Recognizing a charged helical surface on FliS

A surface rich in lysine and arginine poses a difficult problem for a binder. Its side chains are flexible and well hydrated, so burying them is costly unless their charges find partners, yet their long aliphatic stems can also serve as nonpolar surface. The helical site considered here, on the flagellar export chaperone FliS from Liquorilactobacillus, mixed such residues with a glutamate and several hydrophobic side chains.

The target sequence was: MGYREVNNDYLRTQVMSASPIKLIIMLYEGAIKSLRIAERAIEDKDVPRAHRYLRSAKKIVNELKSSVDTTVEGDVPEQLVRLYEYCSNQLMVANLTKDTKPVDIVIHILNELLESWKKIATEK

The starting antibody Fv was: VH: DVQLQESGPGLVKPSQSLSLTCSVTGYSITSEGDWNWIRQFPGNKLEWMGYIDYEGFTEYNPSLKNRVSITRDTSKNQFFLKLNSVTAEDTARYYCTRTKNLSDYWGQGTLVTVSA VL: DIVMTQSQKFMSTSVGDRVSITCKASQNIGEFLAWYQQKPGQSPKLLIYSAFLRQTGVPDRFTGSGSGTDFTLTINNMKSEDLADYFCQQYIIWPYTFGAGTKLELK

Structure prediction before any mutation:
Amino acid sequence: MGYREVNNDYLRTQVMSASPIKLIIMLYEGAIKSLRIAERAIEDKDVPRAHRYLRSAKKIVNELKSSVDTTVEGDVPEQLVRLYEYCSNQLMVANLTKDTKPVDIVIHILNELLESWKKIATEK
Amino acid sequence: DVQLQESGPGLVKPSQSLSLTCSVTGYSITSEGDWNWIRQFPGNKLEWMGYIDYEGFTEYNPSLKNRVSITRDTSKNQFFLKLNSVTAEDTARYYCTRTKNLSDYWGQGTLVTVSA
Amino acid sequence: DIVMTQSQKFMSTSVGDRVSITCKASQNIGEFLAWYQQKPGQSPKLLIYSAFLRQTGVPDRFTGSGSGTDFTLTINNMKSEDLADYFCQQYIIWPYTFGAGTKLELK
């Protein structure tokens, strides 16, 4: 809900204290790719393929969550962890229901965050 | 330090099957990643053929019309390409690659000629 | 399938030049675009991913730009070792597809 209020300053704090930004970008791209394949699989009613790629994306979201440095000052680390937890839950819902709507929500969130990470990557 | 090496016959007769092995060192094919076959035709065109992932699931390029099969032997840390019913149009250099998002490790490639 | 088009098959250049190689996707791929370099007798080597991020070990004279459908690989201060084939690839969704390549040649 407050997702659009999380801006580049918060993300810069995460980068300076946790993971190399190029690794973060690659994880985001991997997750988004898996989710697009999962959406196609859901639309094709290919349940095993949908399950596989939703699980793959959920693993990546959990890796991103575990890489958040919670020792960084302020409430942004907790907000980011909660956002990743929300994404992970939406992917579980998508897998249980075989519905693309929760997948679309996660793709949108990840794309918005990815844009911010890439902006930070070019400032260096 | 991940290394991939292709091996197999360099000459295959039309209508037979092409079989190649990719031997991987420095990284387990069951850890993470997708283990791909990509071929390069005369004239340089590249074509993704498919992959087997770290859990053993496969994805294939639809353009290969179910002629392609990718398998693995995890005890040998190898994965394999089989392409059925080959024609001269399958003459190409065949590469094995690893991707997590994109092909960051490539074998040296092995030339396969399909000729009578 | 997403078609990747490199409209120039060959480009003539000189050492020291600035060279730009273009790639066009048949539909929006965001920034899910990679560039590969292939020297004669070698396998392709990843240069650029995410449209503009350099792979480890790639000199900073190589830059990528673009988003959506139009992408450019730029080589500043061209060196003789940069004479090669260059391929773009989309990785937004399988099947992964490549451009036909652009070969850099000396004038």
């Amino acid at each position: 809900m407050g997702y659009r209020e999380v801006n580049n300053d918060y993300l810069r704090t995460q980068v300076m204290s946790a993971s190399p930004i190029k690794l973060i970008i690659m994880l985001y791209e991997g997750a988004i790719k898996s989710l697009r394949i999962a959406e196609r699989a859901i639309e094709d009613k290919d349940v095993p393929r949908a399950h596989r790629y939703l699980r793959s994306a959920k693993k990546i979201v959990n890796e991103l969550k575990s890489s958040v440095d919670t020792t960084v000052e302020g409430d942004v680390p907790e907000q980011l962890v909660r956002l990743y937890e929300y994404c992970s839950n939406q992917l579980m819902v998508a897998n249980l229901t075989k519905d693309t709507k929760p997948v679309d929500i996660v793709i949108h969130i990840l794309n918005e965050l990815l844009e911010s990470w890439k902006k930070i990557a070019t400032e260096k | 330090d991940v290394q991939l090496q292709e091996s197999g016959p360099g000459l295959v007769k039309p209508s037979q099957s092409l079989s190649l092995t990719c031997s991987v060192t420095g990284y387990s094919i069951t850890s993470e990643g997708d283990w791909n076959w990509i071929r390069q035709f005369p004239g340089n065109k590249l074509e993704w053929m498919g992959y087997i992932d770290y859990e053993g699931f496969t994805e294939y390029n639809p353009s290969l019309k179910n002629r392609v099969s990718i398998t693995r032997d995890t005890s040998k840390n190898q994965f394999f390409l089989k392409l059925n019913s080959v024609t001269a149009e399958d003459t190409a250099r065949y590469y094995c690659t690893r991707t997590k998002n994109l092909s960051d490790y490539w074998g040296q490639g092995t030339l396969v000629t399909v000729s009578a | 399938d997403i078609v990747m088009t490199q409209s120039q098959k060959f480009m003539s250049t000189s050492v020291g030049d600035r060279v730009s190689i273009t790639c066009k996707a048949s539909q929006n791929i965001g920034e899910f675009l990679a560039w590969y370099q292939q020297k004669p007798g070698q396998s392709p080597k990843l240069l650029i991913y995410s449209a503009f991020l350099r792979q480890t070990g790639v000199p900073d004279r190589f830059t990528g730009s673009g988003s959506g459908t139009d992408f450019t690989l730029t080589i500043n201060n061209m060196k003789s070792e940069d004479l090669a084939d260059y391929f773009c690839q989309q990785y937004i969704i399988w099947p992964y597809t490549f451009g036909a390549g652009t070969k850099l040649e000396l004038k």

All structures and binding effects described here were computed estimates that would need experimental confirmation. Antibody residues are marked HC or LC and numbered sequentially along each chain, and residues without a chain label belong to FliS. Each design was made from the best one so far, the incumbent, and compared with it.

Judged against the starting design, LC E31N conferred diminished predicted binding. The CDR-L1 glutamate had formed a salt bridge with K118, and with a neutral amide in its place no reliable pose emerged. Loss of the charge pair was a plausible cause, and the glutamate was kept.

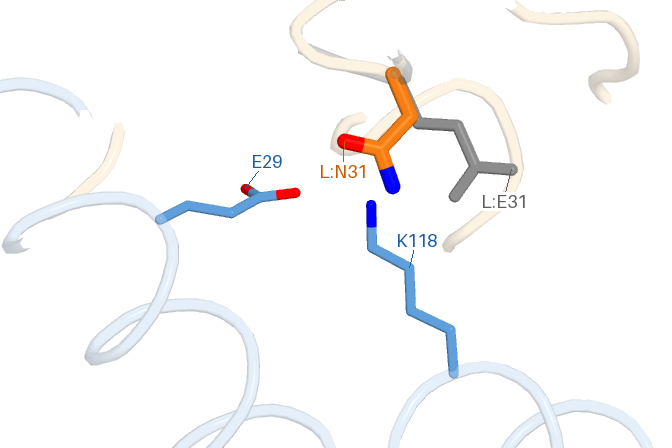
LC E31N laid onto the earlier design's pose near FliS E29 and K118, with the old side chain gray, the new one orange and target residues blue. In every panel, a dashed line is a polar contact in that particular model; only those that persist from model to model count as bonds in the text.

For the LC Y49W variant, the predicted strength of binding grew greatly. The framework tyrosine had rested against K22 alone, whereas tryptophan reached K22, I25, M26 and E29. LC F32 and LC Y91 also met K33, while LC Y96 lost hold of it. The larger ring probably covered more of the nonpolar patch formed by I25 and M26. This design became the incumbent.

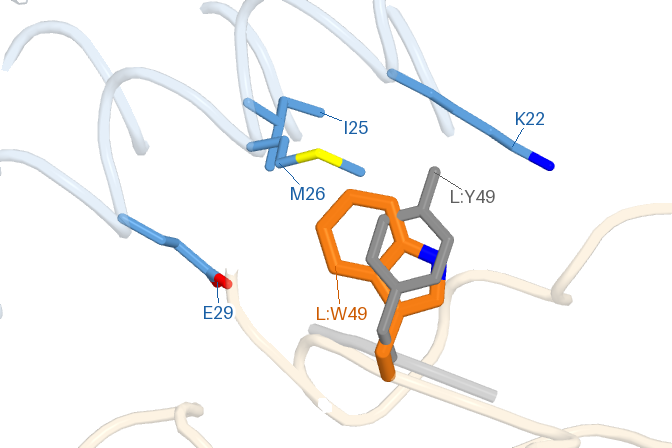
LC Y49W with FliS K22, I25, M26 and E29.

The computed effect of LC I93Q on target engagement was negligible. In the incumbent, this CDR-L3 isoleucine only grazed R36 and R40. Glutamine made a hydrogen bond to R36, and LC Y96 regained its bond to K33, but LC W94 lost a backbone hydrogen bond to R40 and LC W49 lost contact with E29. The gains and losses may have cancelled, and the mutation was set aside.

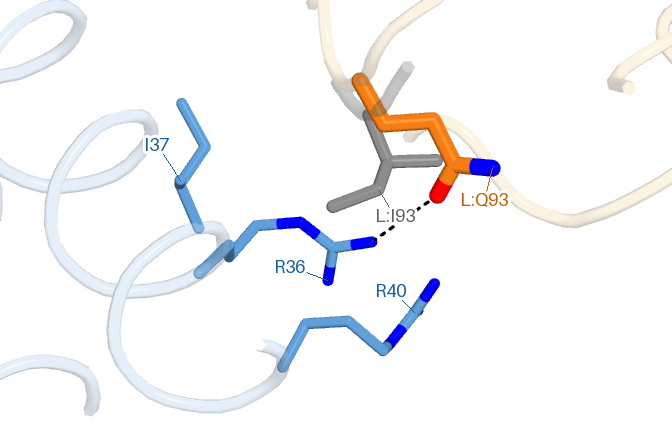
LC I93Q with FliS R36, I37 and R40.

When LC I93D was compared with the incumbent, its predicted binding was judged better. Aspartate replaced the glancing isoleucine contacts with a salt bridge to R40. Elsewhere, LC Y96 recovered its hydrogen bond to K33, while HC N101 and LC F32 lost contact with that lysine and HC E55 parted from R52. Since neutral glutamine had brought no gain, the negative charge beside two arginines was the likely benefit. The mutation was carried forward.

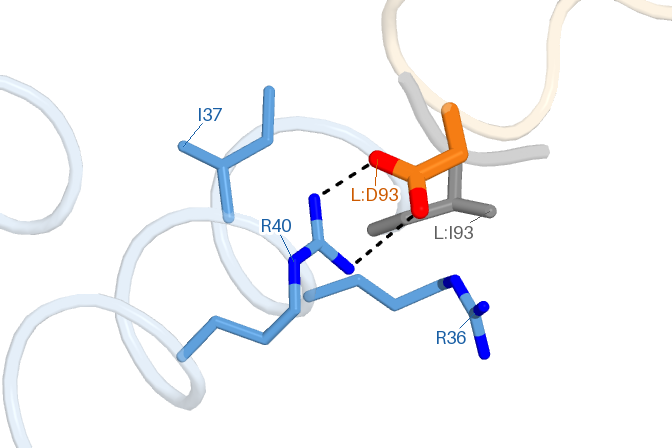
LC I93D with FliS R36, I37 and R40.

The modelled grip of the LC W49N variant loosened sharply. Tryptophan had lain across K22, I25 and M26, but the small, polar asparagine merely brushed E29. Together with the tyrosine result, this suggested that the patch rewarded a broad nonpolar face. Tryptophan stayed.

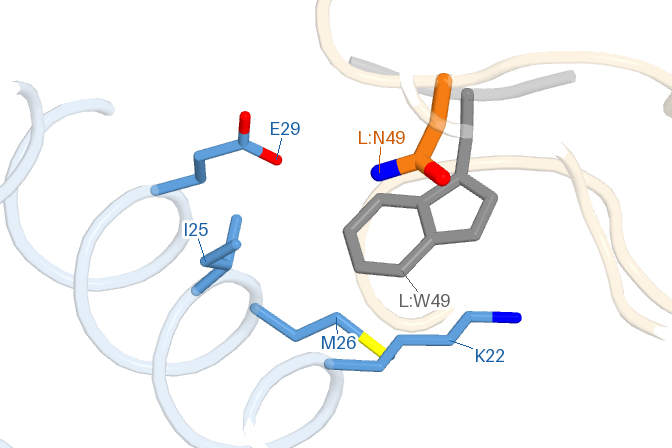
LC W49N with FliS K22, I25, M26 and E29.

Judged against the incumbent, LC F52W conferred essentially no change in predicted binding. Both rings at this CDR-L2 position lay against K118 and T122, and new hydrogen bonds from HC Y51 to R52 and from the LC S50 backbone to K118 brought no evident benefit. The larger ring found no additional partner here, and phenylalanine was retained.

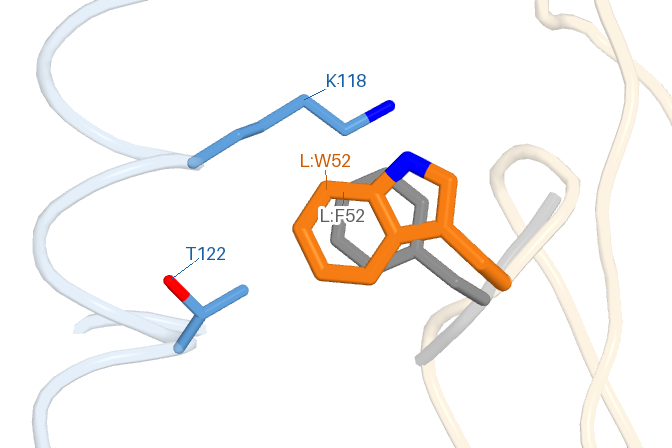
LC F52W with FliS K118 and T122.

For the LC E31P variant, the predicted strength of binding shrank drastically. As with asparagine, the carboxylate that paired with K118 was gone and no dependable pose was found. Proline also restricts the backbone and lacks an amide hydrogen, so distortion of the loop may have added to the penalty. The mutation was dropped.

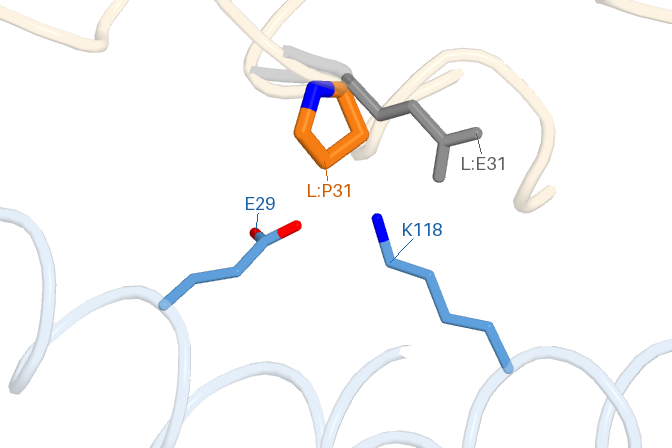
LC E31P laid onto the earlier design's pose near FliS E29 and K118.

The computed effect of LC W94L on target engagement was an improvement. Leucine kept the contact that the CDR-L3 tryptophan had made with I37, while neighboring LC D93 gained a salt bridge to R36 and HC E55 recovered its bridge to R52. The smaller side chain may have satisfied I37 while letting nearby charges pair more closely. This design became the incumbent.

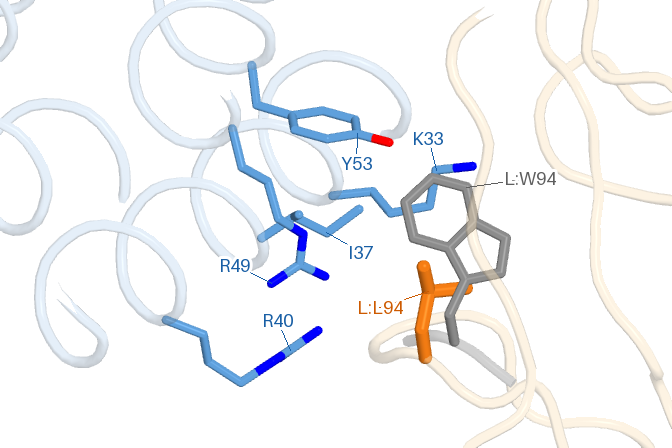
LC W94L with FliS K33, I37, R40, R49 and Y53.

The LC I92L variant was judged equivalent to the incumbent in predicted binding. Either isomer, in CDR-L3, leaned against R36. New contacts appeared at M26 and K33, while the LC D93 bridge to R40 and the LC Y96 hydrogen bond to K33 disappeared. The exact branching seemed unimportant, and isoleucine remained.

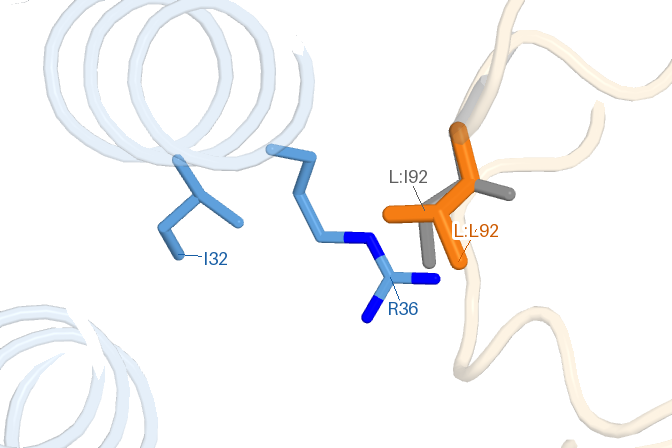
LC I92L with FliS I32 and R36.

The modelled grip of the LC Y91H variant loosened greatly. The CDR-L3 tyrosine had both lain against E29 and hydrogen-bonded to it. Histidine held no stable contact with FliS, and the antibody adopted a different pose. The shorter ring presumably could not reproduce that dual interaction, and it was not adopted.

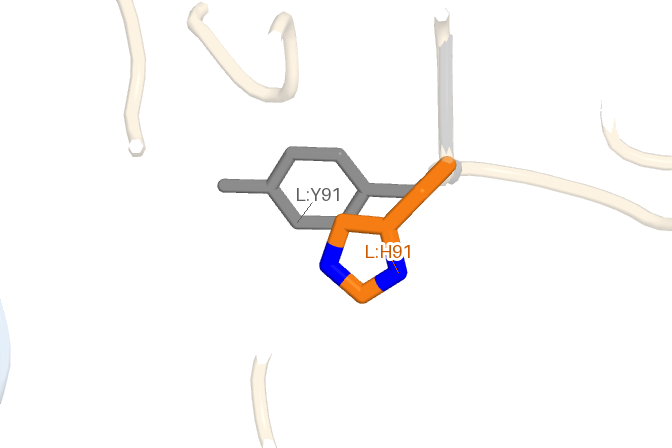
LC Y91H with the earlier binder laid onto the variant's pose, and no target residue close enough to draw.

Judged against the incumbent, LC Y91S conferred diminished predicted binding. Serine gave up both interactions with E29 and only skimmed K33. A hydroxyl apparently served little purpose without the ring that carried it out to the glutamate, so tyrosine was kept.

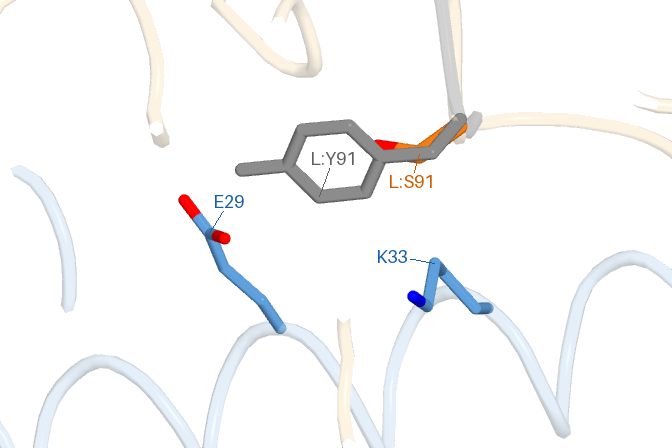
LC Y91S with FliS E29 and K33.

For the LC I92S variant, the predicted strength of binding shrank. Serine exchanged the nonpolar contact with R36 for side-chain and backbone hydrogen bonds to the same arginine. LC D93 lost its bridge to R40, but that had also happened with leucine at no net cost. Loss of hydrophobic packing was therefore the likelier explanation, and the incumbent stood.

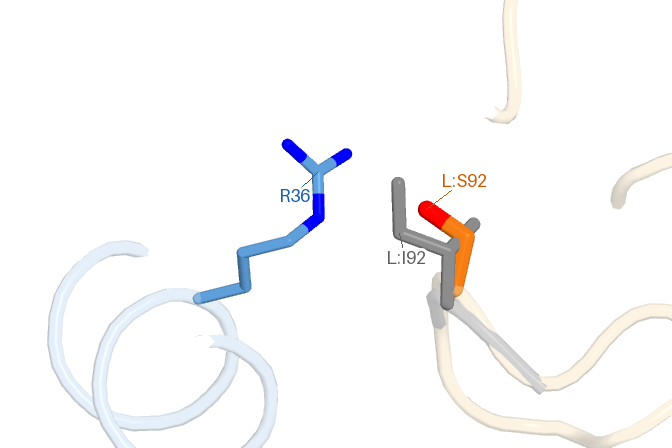
LC I92S with FliS R36.

The computed effect of HC E55D left target engagement comparable to the incumbent's. The CDR-H2 glutamate had bridged R52 and R55, whereas the shorter aspartate reached only R55. HC D53 still paired with R52, which may have made the lost bridge dispensable. The mutation was not taken up.

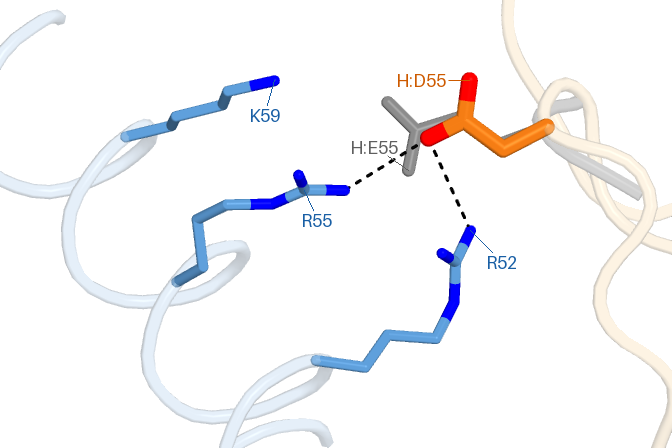
HC E55D with FliS R52, R55 and K59.

When LC R54N was compared with the incumbent, its predicted binding was judged equivalent. This CDR-L2 residue bonded to K22 through its backbone, which asparagine did equally well, so the side chain probably mattered little. The contacts did not explain why the distant LC D93 bridge to R40 lapsed. Arginine was retained.

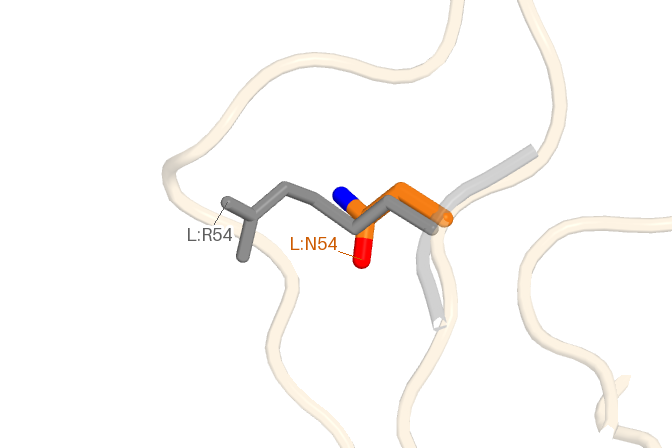
LC R54N, with no target residue close enough to draw.

The modelled grip of the LC Y91R variant loosened severely. Although arginine could in principle pair with E29, it lost the tyrosine's packing and hydrogen bond, formed no lasting contact of its own, and the pose changed. As with histidine and serine, the tyrosine's geometry seemed to be what was missing. The incumbent was unchanged.

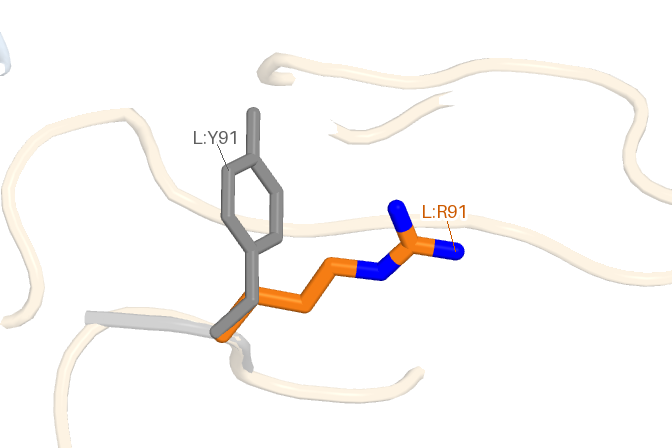
LC Y91R with the earlier binder laid onto the variant's pose, and no target residue close enough to draw.

The best design overall was LC Y49W+I93D+W94L, which had a confidently modelled interface and was predicted to bind far better than the starting antibody.

Its sequence was: VH: DVQLQESGPGLVKPSQSLSLTCSVTGYSITSEGDWNWIRQFPGNKLEWMGYIDYEGFTEYNPSLKNRVSITRDTSKNQFFLKLNSVTAEDTARYYCTRTKNLSDYWGQGTLVTVSA VL: DIVMTQSQKFMSTSVGDRVSITCKASQNIGEFLAWYQQKPGQSPKLLIWSAFLRQTGVPDRFTGSGSGTDFTLTINNMKSEDLADYFCQQYIDLPYTFGAGTKLELK

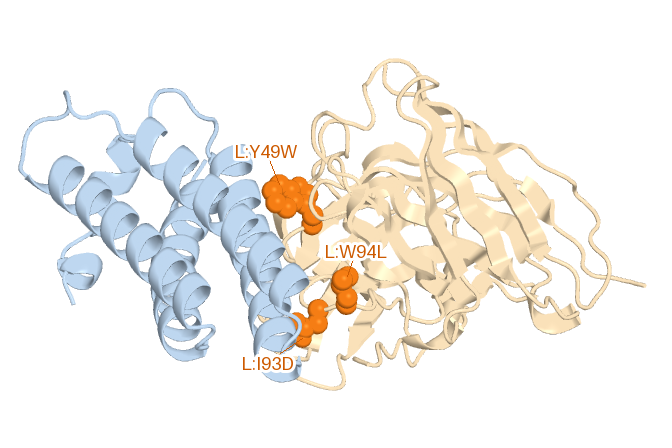
The final complex, with FliS pale blue, the antibody pale orange and the side chains of LC Y49W+I93D+W94L as orange spheres.

The predictions favored a broad aromatic side chain at LC 49 over K22, I25 and M26, and tyrosine at LC 91 against E29. They favored carboxylates at LC 31, facing K118, and at LC 93, facing R36 and R40. Aliphatic residues suited LC 92, beside R36, and LC 94, where leucine outperformed tryptophan against I37. Acidic HC D53, HC E55 and HC E59 met the cluster of R49, R52 and R55, although only HC 55 was varied, and it accepted either acid. Extra bulk at LC 52 and asparagine at LC 54 offered nothing. The changes to avoid were removing the charge at LC 31, replacing the tyrosine at LC 91, and putting small polar residues at LC 49 or LC 92, where hydrophobic contact appeared to matter most.